# Mutating a minibinder against a Poribacteria DUF7700 protein

The target was the DUF7700 domain-containing protein from Poribacteria bacterium.

Target sequence: MAEITISAGGLEFRVEYRTFGGDRGPAVRVFGNVDGQDTQILRFDCFDHTPHYHYDPTGMDAYHFMDRAVTPDVVAYSLAQLRDNTKAMVKAAGYPDLASSVDGEAVANSIGDIRAAMEGAAAEAGAQ

Starting binder sequence: RPEVLPEAEYERRVVELMRREGFSERQIAIFVAYIAESSSGEFDAEDFEDPEFVREVRAFVAAR

Predicted starting complex, target first:
């Protein structure tokens, strides 16, 4: 399944369907320009078995589990975090200058497109 | 078209890779348990062609 890119708020949201160690699910990676470098800032892996997300996945890589017993719709949870907290998460991932240029309202306005891409990726994988 | 491997073959190749990359036996056991728990069964041969695969395995076992 091809990667779908949504540009919003000074960031790129790259949606794909991933597999890892026998686990699987739709994922969204968040990229920004850090000193001229195309840099992965965040990733949400909405996997069937071990859904989780990363702050600064190519650097410090802070790994956070999502618990389906508490939040059964991990796609909706991830999108809510992006809708409401992207600027703060970019800063927490260690990129305060990039965070200062993030337009959170523009990100929030694009969540529907990101959701459609993630749901489409999951539906496409299930149909195969 | 991605090749899906049998679980036993995927595990064997992962263990070999992890030993080559210097993971401890404890770390290998953690990831082997994850392979066994991931009941979706989609063990993608392309993982072994992905230059980022080892880094993701390392992050996973470090979080445990």
């Amino acid at each position: 399944m091809a990667e779908i890119t949504i540009s919003a708020g000074g960031l790129e949201f790259r949606v794909e369907y991933r597999t890892f160690g026998g686990d699987r699910g739709p994922a969204v990676r968040v990229f920004g320009n850090v000193d001229g470098q195309d840099t992965q800032i965040l990733r949400f892996d909405c996997f069937d078995h071990t859904p989780h997300y990363h702050y600064d996945p190519t650097g410090m890589d802070a790994y956070h589990f999502m618990d389906r017993a508490v939040t059964p719709d991990v796609v909706a949870y991830s999108l809510a975090q992006l809708r409401d907290n992207t600027k703060a998460m970019v800063k927490a991932a260690g990129y305060p200058d990039l965070a200062s240029s993030v337009d959170g309202e523009a990100v929030a306005n694009s969540i529907g497109d990101i959701r459609a891409a993630m749901e489409g990726a999951a539906a496409e994988a299930g149909a195969q | 078209r991605p090749e899906v491997l049998p679980e036993a073959e995927y595990e064997r190749r992962v263990v070999e890779l992890m030993r080559r990359e210097g993971f401890s036996e404890r770390q290998i056991a953690i990831f082997v348990a994850y392979i066994a728990e991931s009941s979706s069964g989609e063990f993608d041969a392309e993982d072994f062609e992905d230059p980022e695969f080892v880094r993701e395995v390392r992050a996973f076992v470090a979080a445990r």

All structures and outcomes here were predicted by computer, and none was measured.

## Helix 2, helix 4 and nearby positions

The first variant combined Ser40Ala and Ala59Ile. Binder Ser40 had hydrogen-bonded to the backbone of target Gly22 and rested against Arg24, while binder Ala59 only grazed target Asp61 and Tyr63. The variant ranked lower, and the starting sequence remained the working design. No reliable pose emerged, but a lost hydroxyl or added bulk could have been responsible.

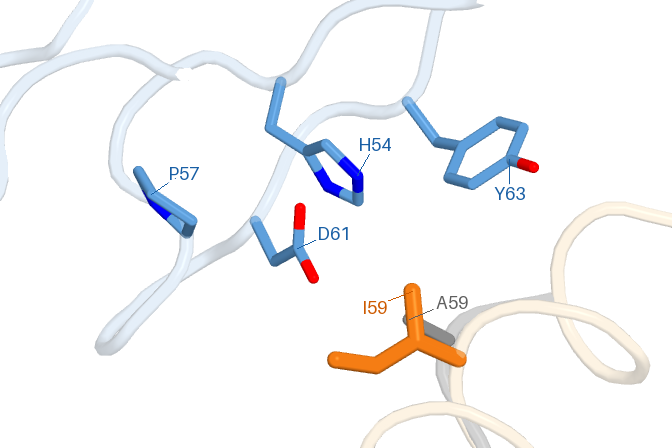
Ala59Ile near target His54, Pro57, Asp61 and Tyr63, with the old side chain gray, the new one orange and target residues blue. The close-ups each come from a single predicted structure, whose polar contacts are dashed; the text goes by what most predictions agree on, which may be fewer bonds.

Ser38Asp and Ala63Asp replaced small residues that lay against target Gly22 and against target Tyr63 and Phe65, respectively. The predicted effect was negative. The binder could not be placed with confidence, possibly because carboxylates are costly to shield from water.

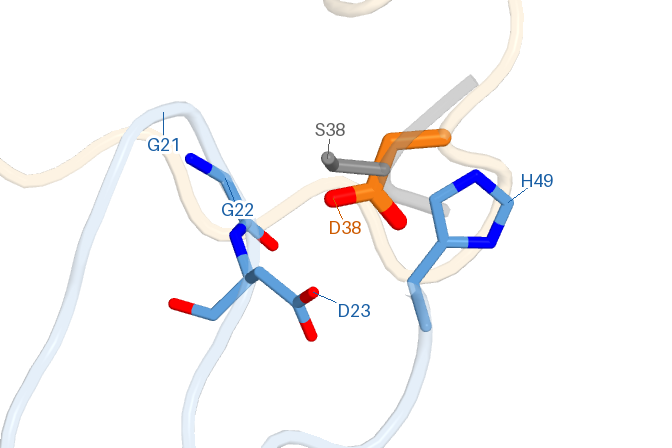
Ser38Asp beside target Gly21, Gly22, Asp23 and His49.

Tyr34Thr came with Val57Phe. Binder Tyr34 had covered target Phe20, Gly21, Asp23, His49 and Thr50 and hydrogen-bonded to Asp23; binder Val57 touched target Phe20. This was a poorer predicted binder, with no dependable pose. Threonine may have left a gap, or phenylalanine may have crowded the site.

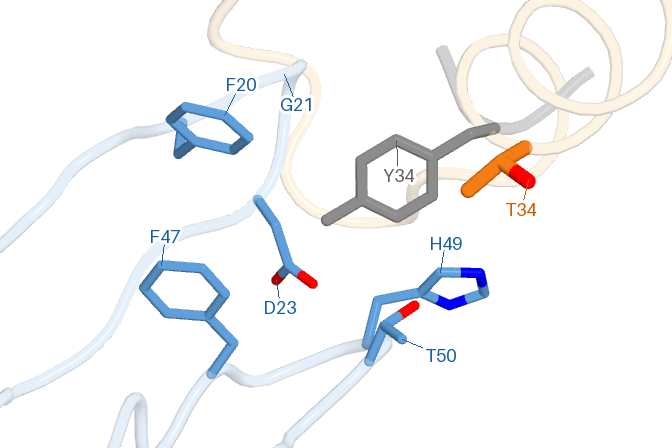
Tyr34Thr among target Phe20, Gly21, Asp23, Phe47, His49 and Thr50.

Tyr10Asp changed a helix 1 residue that lay on target Gly21 and hydrogen-bonded to its backbone, and Ala59Val enlarged the alanine near target Asp61. The pair was predicted to diminish binding and was dropped. Its pose was uncertain, though aspartate presumably could not stand in for the ring.

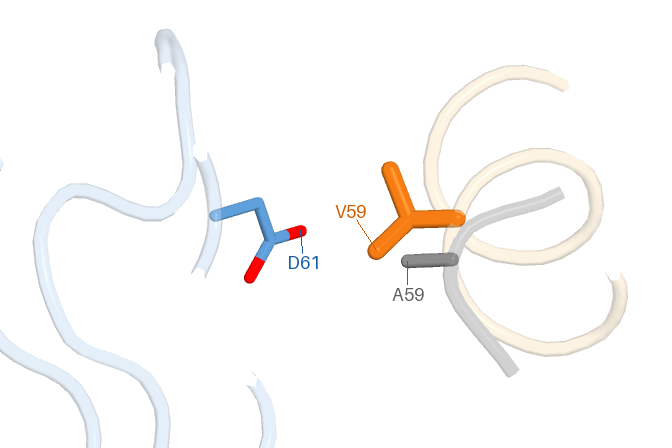
Ala59Val next to target Asp61.

## Around target Thr19 and Phe20

Asp44Tyr replaced a hydrogen-bond partner of target Thr19, while Val57Leu lengthened a side chain touching target Phe20. The ranking hardly moved, so neither was kept. Binder Tyr44 leaned on Thr19 and binder Leu57 still met Phe20. Binder Asp47 picked up a hydrogen bond to Thr19, perhaps compensating for the lost one.

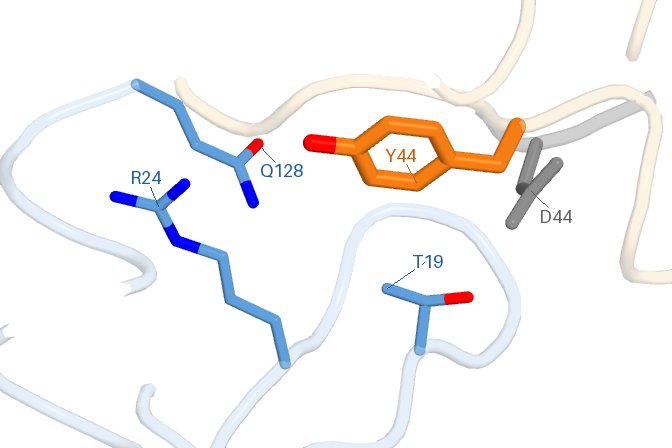
Asp44Tyr with target Thr19, Arg24 and Gln128.

Tyr10Thr was paired with Glu56Leu. Binder Tyr10 had held target Gly21, and binder Glu56 had formed salt bridges with target Arg18 and Arg43 while touching Phe20. Predicted binding was about the same, and the working design stood. The pose shifted: binder Thr10 made no lasting contact, and binder Leu56 settled against target Phe20, His52, Tyr63 and Phe65. Binder Glu52 now paired with target Arg18, so an alternative fit seemed to offset the losses.

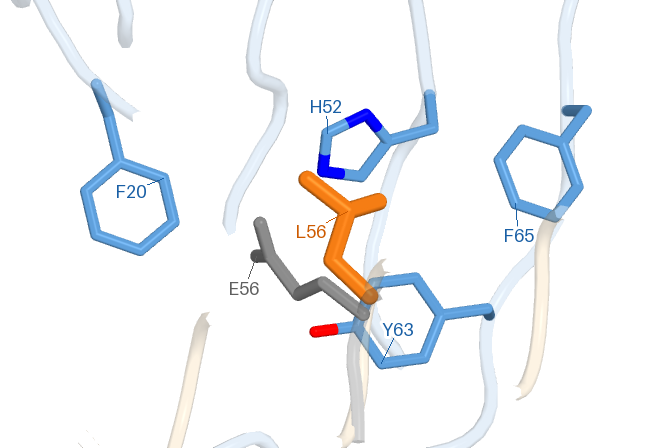
Glu56Leu near target Phe20, His52, Tyr63 and Phe65, with the old binder laid onto the new pose.

Next came Phe43Met, at a strand position covering target Gly21 and Gly22, and Glu56Asp, which shortened the acid facing target Arg18 and Arg43. The predicted gain was large, and this became the working design. Both positions kept their partners, although binder Asp56 sat near the like charge of target Asp61. On the binder, Ile35 gained contact with target Gly21, Asp47 bonded to target Thr19, and Asp50 paired with target Arg18. A flexible methionine and a shorter acid may have allowed closer seating, but their contributions could not be separated.

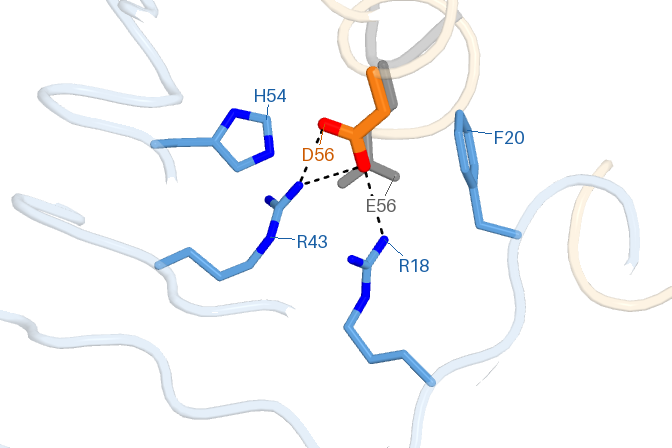
Glu56Asp with target Arg18, Phe20, Arg43 and His54.

## The target's Gly21–Gly22 loop and the surface near Asp61

Glu37Tyr and Ser38Leu altered neighbors on helix 2. Binder Glu37 had only brushed target His49, while binder Ser38 touched target Asp23 and His49 and made a backbone hydrogen bond to Arg24. There was no clear predicted change, and both were set aside. Binder Tyr37 found no stable partner, and binder Leu38 lay on target Gly22, Asp23 and His49. Gains there and elsewhere may have been cancelled as binder Tyr34 lost packing against target Phe20 and Asp23.

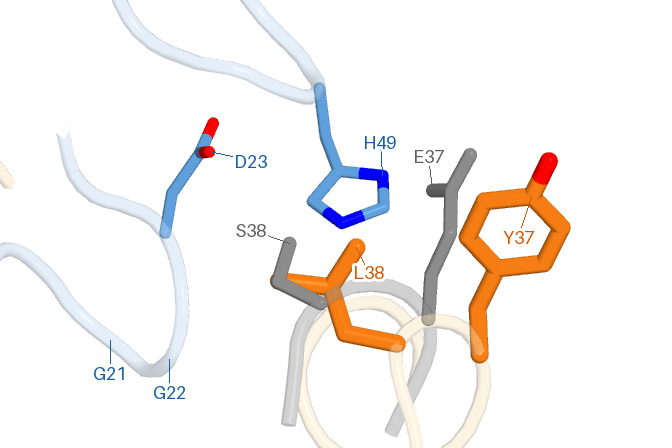
Ser38Leu and Glu37Tyr beside target Gly21, Gly22, Asp23 and His49.

Tyr10His and Met43Gln changed the residue bonded to target Gly21 and the one spanning Gly21 and Gly22. This variant ranked lower. Binder His10 still touched Gly21 but lacked the hydrogen bond, and binder Gln43 scarcely reached it. Glycine leaves the backbone exposed, and these more polar replacements probably covered it less well.

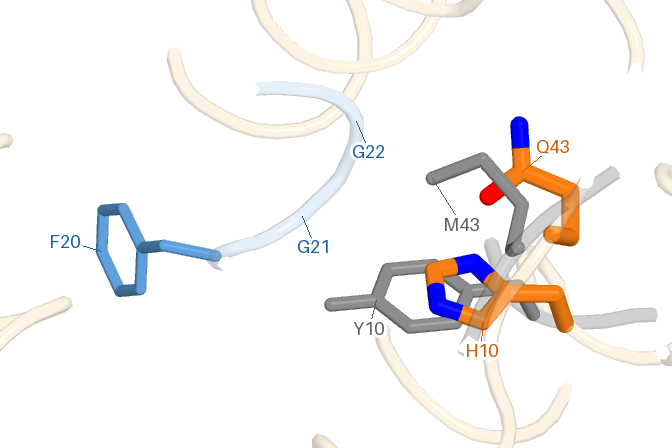
Tyr10His and Met43Gln by target Phe20, Gly21 and Gly22.

Ser39Asp put a charge on a loop residue that skimmed target Gly22, and Asp56Gln neutralized the partner of target Arg18 and Arg43. The result was a large predicted loss. No trustworthy pose remained. Losing the salt bridges was a plausible cause, but leucine had been tolerated at 56 in a shifted pose, and the new charge at 39 may also have mattered.

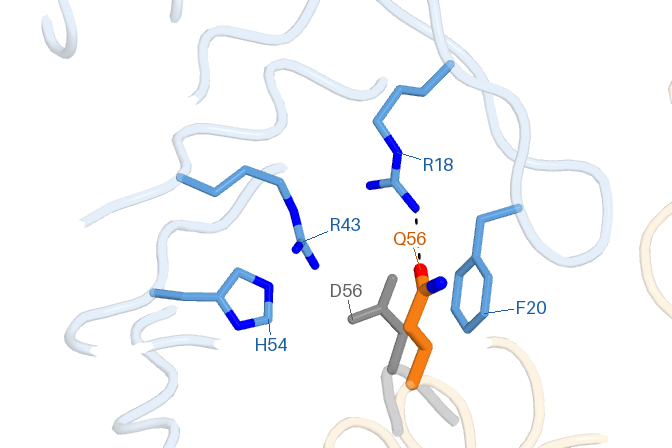
Asp56Gln with target Arg18, Phe20, Arg43 and His54.

Tyr34Phe removed the hydroxyl from a ring that touched target Phe20, Asp23 and Thr50 and bonded to Asp23. Alongside it, Ala59Ser added a hydroxyl within faint reach of target His54, Asp61 and Tyr63. The pair was predicted to boost binding and entered the working design. Binder Phe34 lay on target Phe20, Gly21 and Asp23, and binder Ser59 hydrogen-bonded to target Asp61. That bond may have helped, and the ring apparently managed without its own.

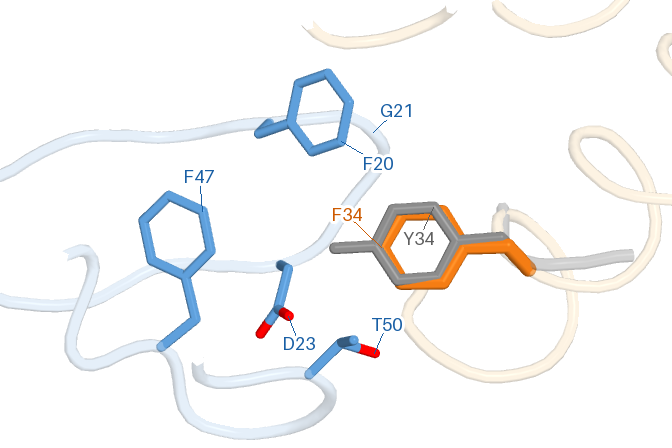
Tyr34Phe among target Phe20, Gly21, Asp23, Phe47 and Thr50.

Phe34Tyr and Met43Phe restored the starting residues at the ring touching target Phe20, Gly21 and Asp23 and the side chain over target Gly21 and Gly22. The variant ranked far lower. Binder Tyr34 regained its bond to Asp23 and reached target His49 and Thr50, binder Phe43 covered the same glycines, and binder Ser38 lost target His49. These contacts did not explain so large a drop, but the result favored keeping Phe34 and Met43 together.

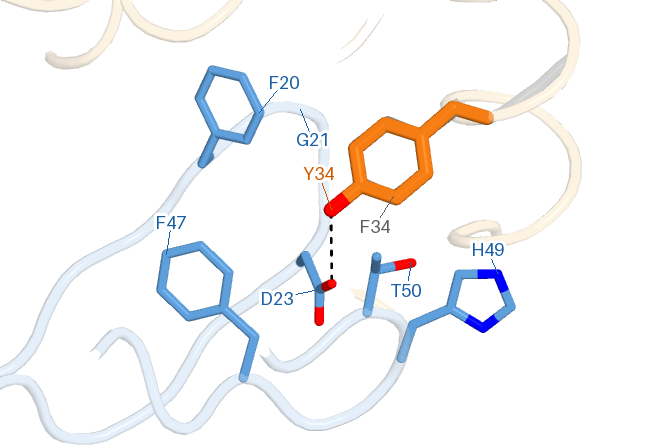
Phe34Tyr among target Phe20, Gly21, Asp23, Phe47, His49 and Thr50.

Tyr10Arg replaced the ring bonded to target Gly21, and Val57Ala trimmed a contact with target Phe20. The predicted effect was strongly negative, and the pose became unreliable. Arginine may have fitted the glycine poorly, or alanine may have left a hollow beside Phe20.

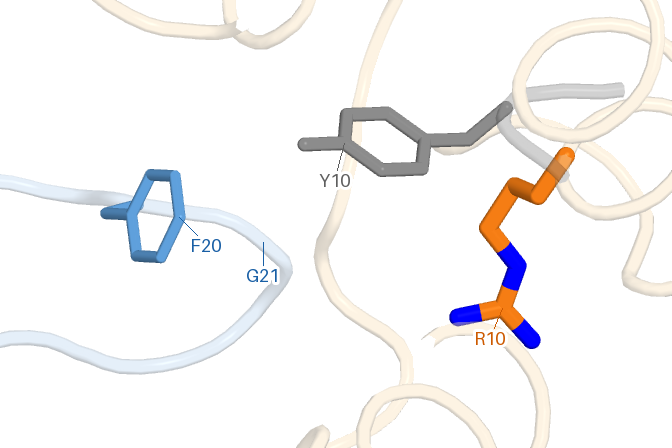
Tyr10Arg near target Phe20 and Gly21.

Ser59His enlarged the hydrogen-bond partner of target Asp61, while Arg64Gln changed the binder's last residue, which lightly touched target Thr50 and Tyr63. This was a much poorer predicted binder. Binder His59 kept the bond and pressed on target Asp61 and Tyr63, and binder Gln64 grazed target Phe65. Binder Ala63 lost target Tyr63, and binder Asp56 came near the like charge of target Asp45, suggesting that the bulkier residue may have nudged helix 4.

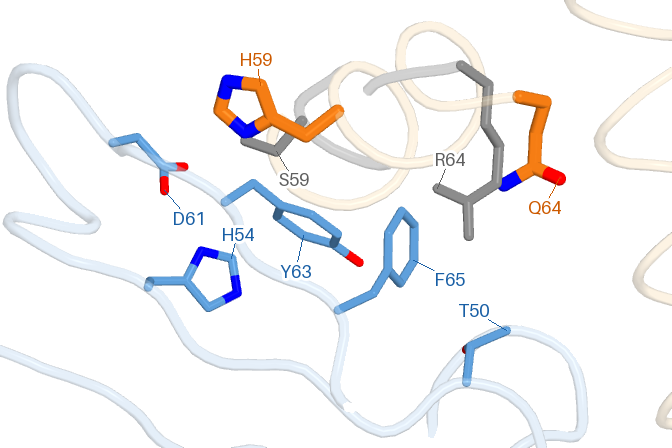
Ser59His and Arg64Gln with target Thr50, His54, Asp61, Tyr63 and Phe65.

## The target stretch from Thr19 to Arg24

Ser40Asp changed a loop residue by then only loosely touching target Arg24. Asp47His accompanied it, replacing a helix 3 residue hydrogen-bonded to target Thr19 and the Gly21 backbone. The variant ranked higher and became the working design. Binder Asp40 formed a salt bridge with Arg24. Binder His47 bonded to both the side chain and backbone of Thr19 and lay across Thr19, Phe20 and Gly21. Together, these gains probably outweighed the lost salt bridge between binder Asp50 and target Arg18.

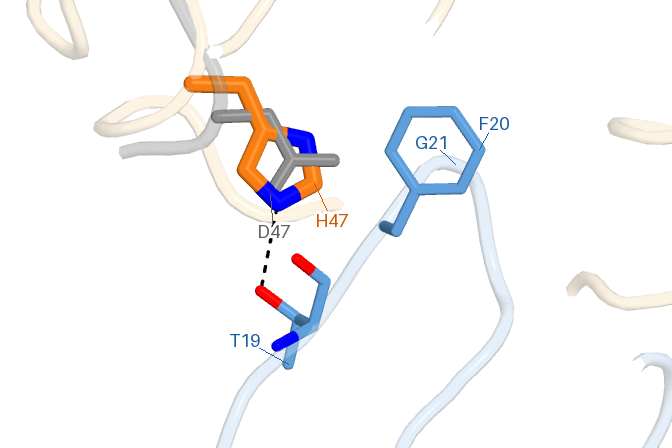
Asp47His against target Thr19, Phe20 and Gly21.

Phe31Met swapped out a ring resting on target Phe20, and Arg64Asn shortened the terminal residue near target Thr50 and Tyr63. A predicted loss followed, and neither was retained. Binder Met31 still met Phe20, but binder Asn64 had no persistent contact and binder Phe34 lost Thr50. Methionine may have supported the cluster around Phe20 less firmly, though the change at 64 could also have contributed.

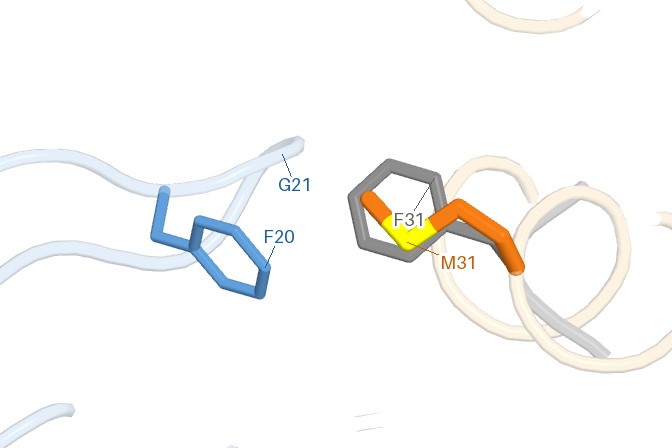
Phe31Met beside target Phe20 and Gly21.

## The resulting interface

The best design carried Tyr34Phe, Ser40Asp, Phe43Met, Asp47His, Glu56Asp and Ala59Ser. It ranked far above the start, with a confidently predicted interface.

Final binder sequence: RPEVLPEAEYERRVVELMRREGFSERQIAIFVAFIAESSDGEMDAEHFEDPEFVRDVRSFVAAR

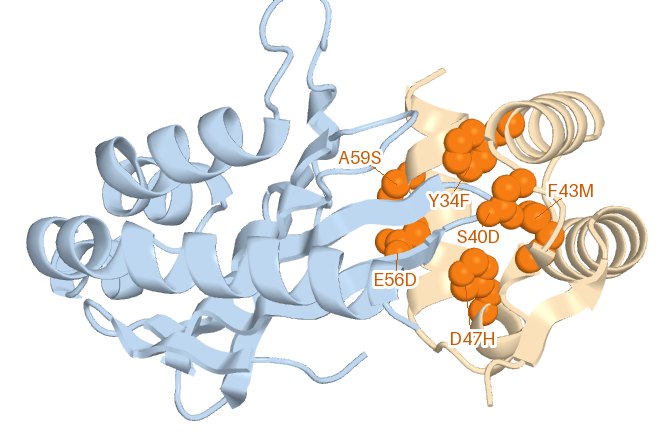
The whole final complex, with the target pale blue, the binder pale orange and side chains that differ from the start as orange spheres.

Because mutations came in pairs, preferences at single positions remain inferences. The predictions favored a nonpolar enclosure for target Phe20, built from binder Phe31, Phe34, Phe53, Val57 and Phe60. They also favored close cover of the target's Gly21–Gly22 loop by binder Tyr10, Ser38 and a flexible, nonpolar Met43, with binder His47 and Asp44 hydrogen-bonding to target Thr19.

Around that center, the preferred design set acids against the target's arginines: binder Asp56 against Arg18 and Arg43, Glu52 against Arg29 and Arg43, and Asp40 against Arg24. A small hydrogen-bond donor, binder Ser59, suited target Asp61.

The predictions argued against bulk at binder position 59, charge at 10, and glutamine or a return to phenylalanine at 43. Shrinking 34 or 57, replacing Arg64, and adding acids at 38, 39 or 63 also appeared only in lower-ranked variants. Extra contacts alone did not reliably improve predicted binding.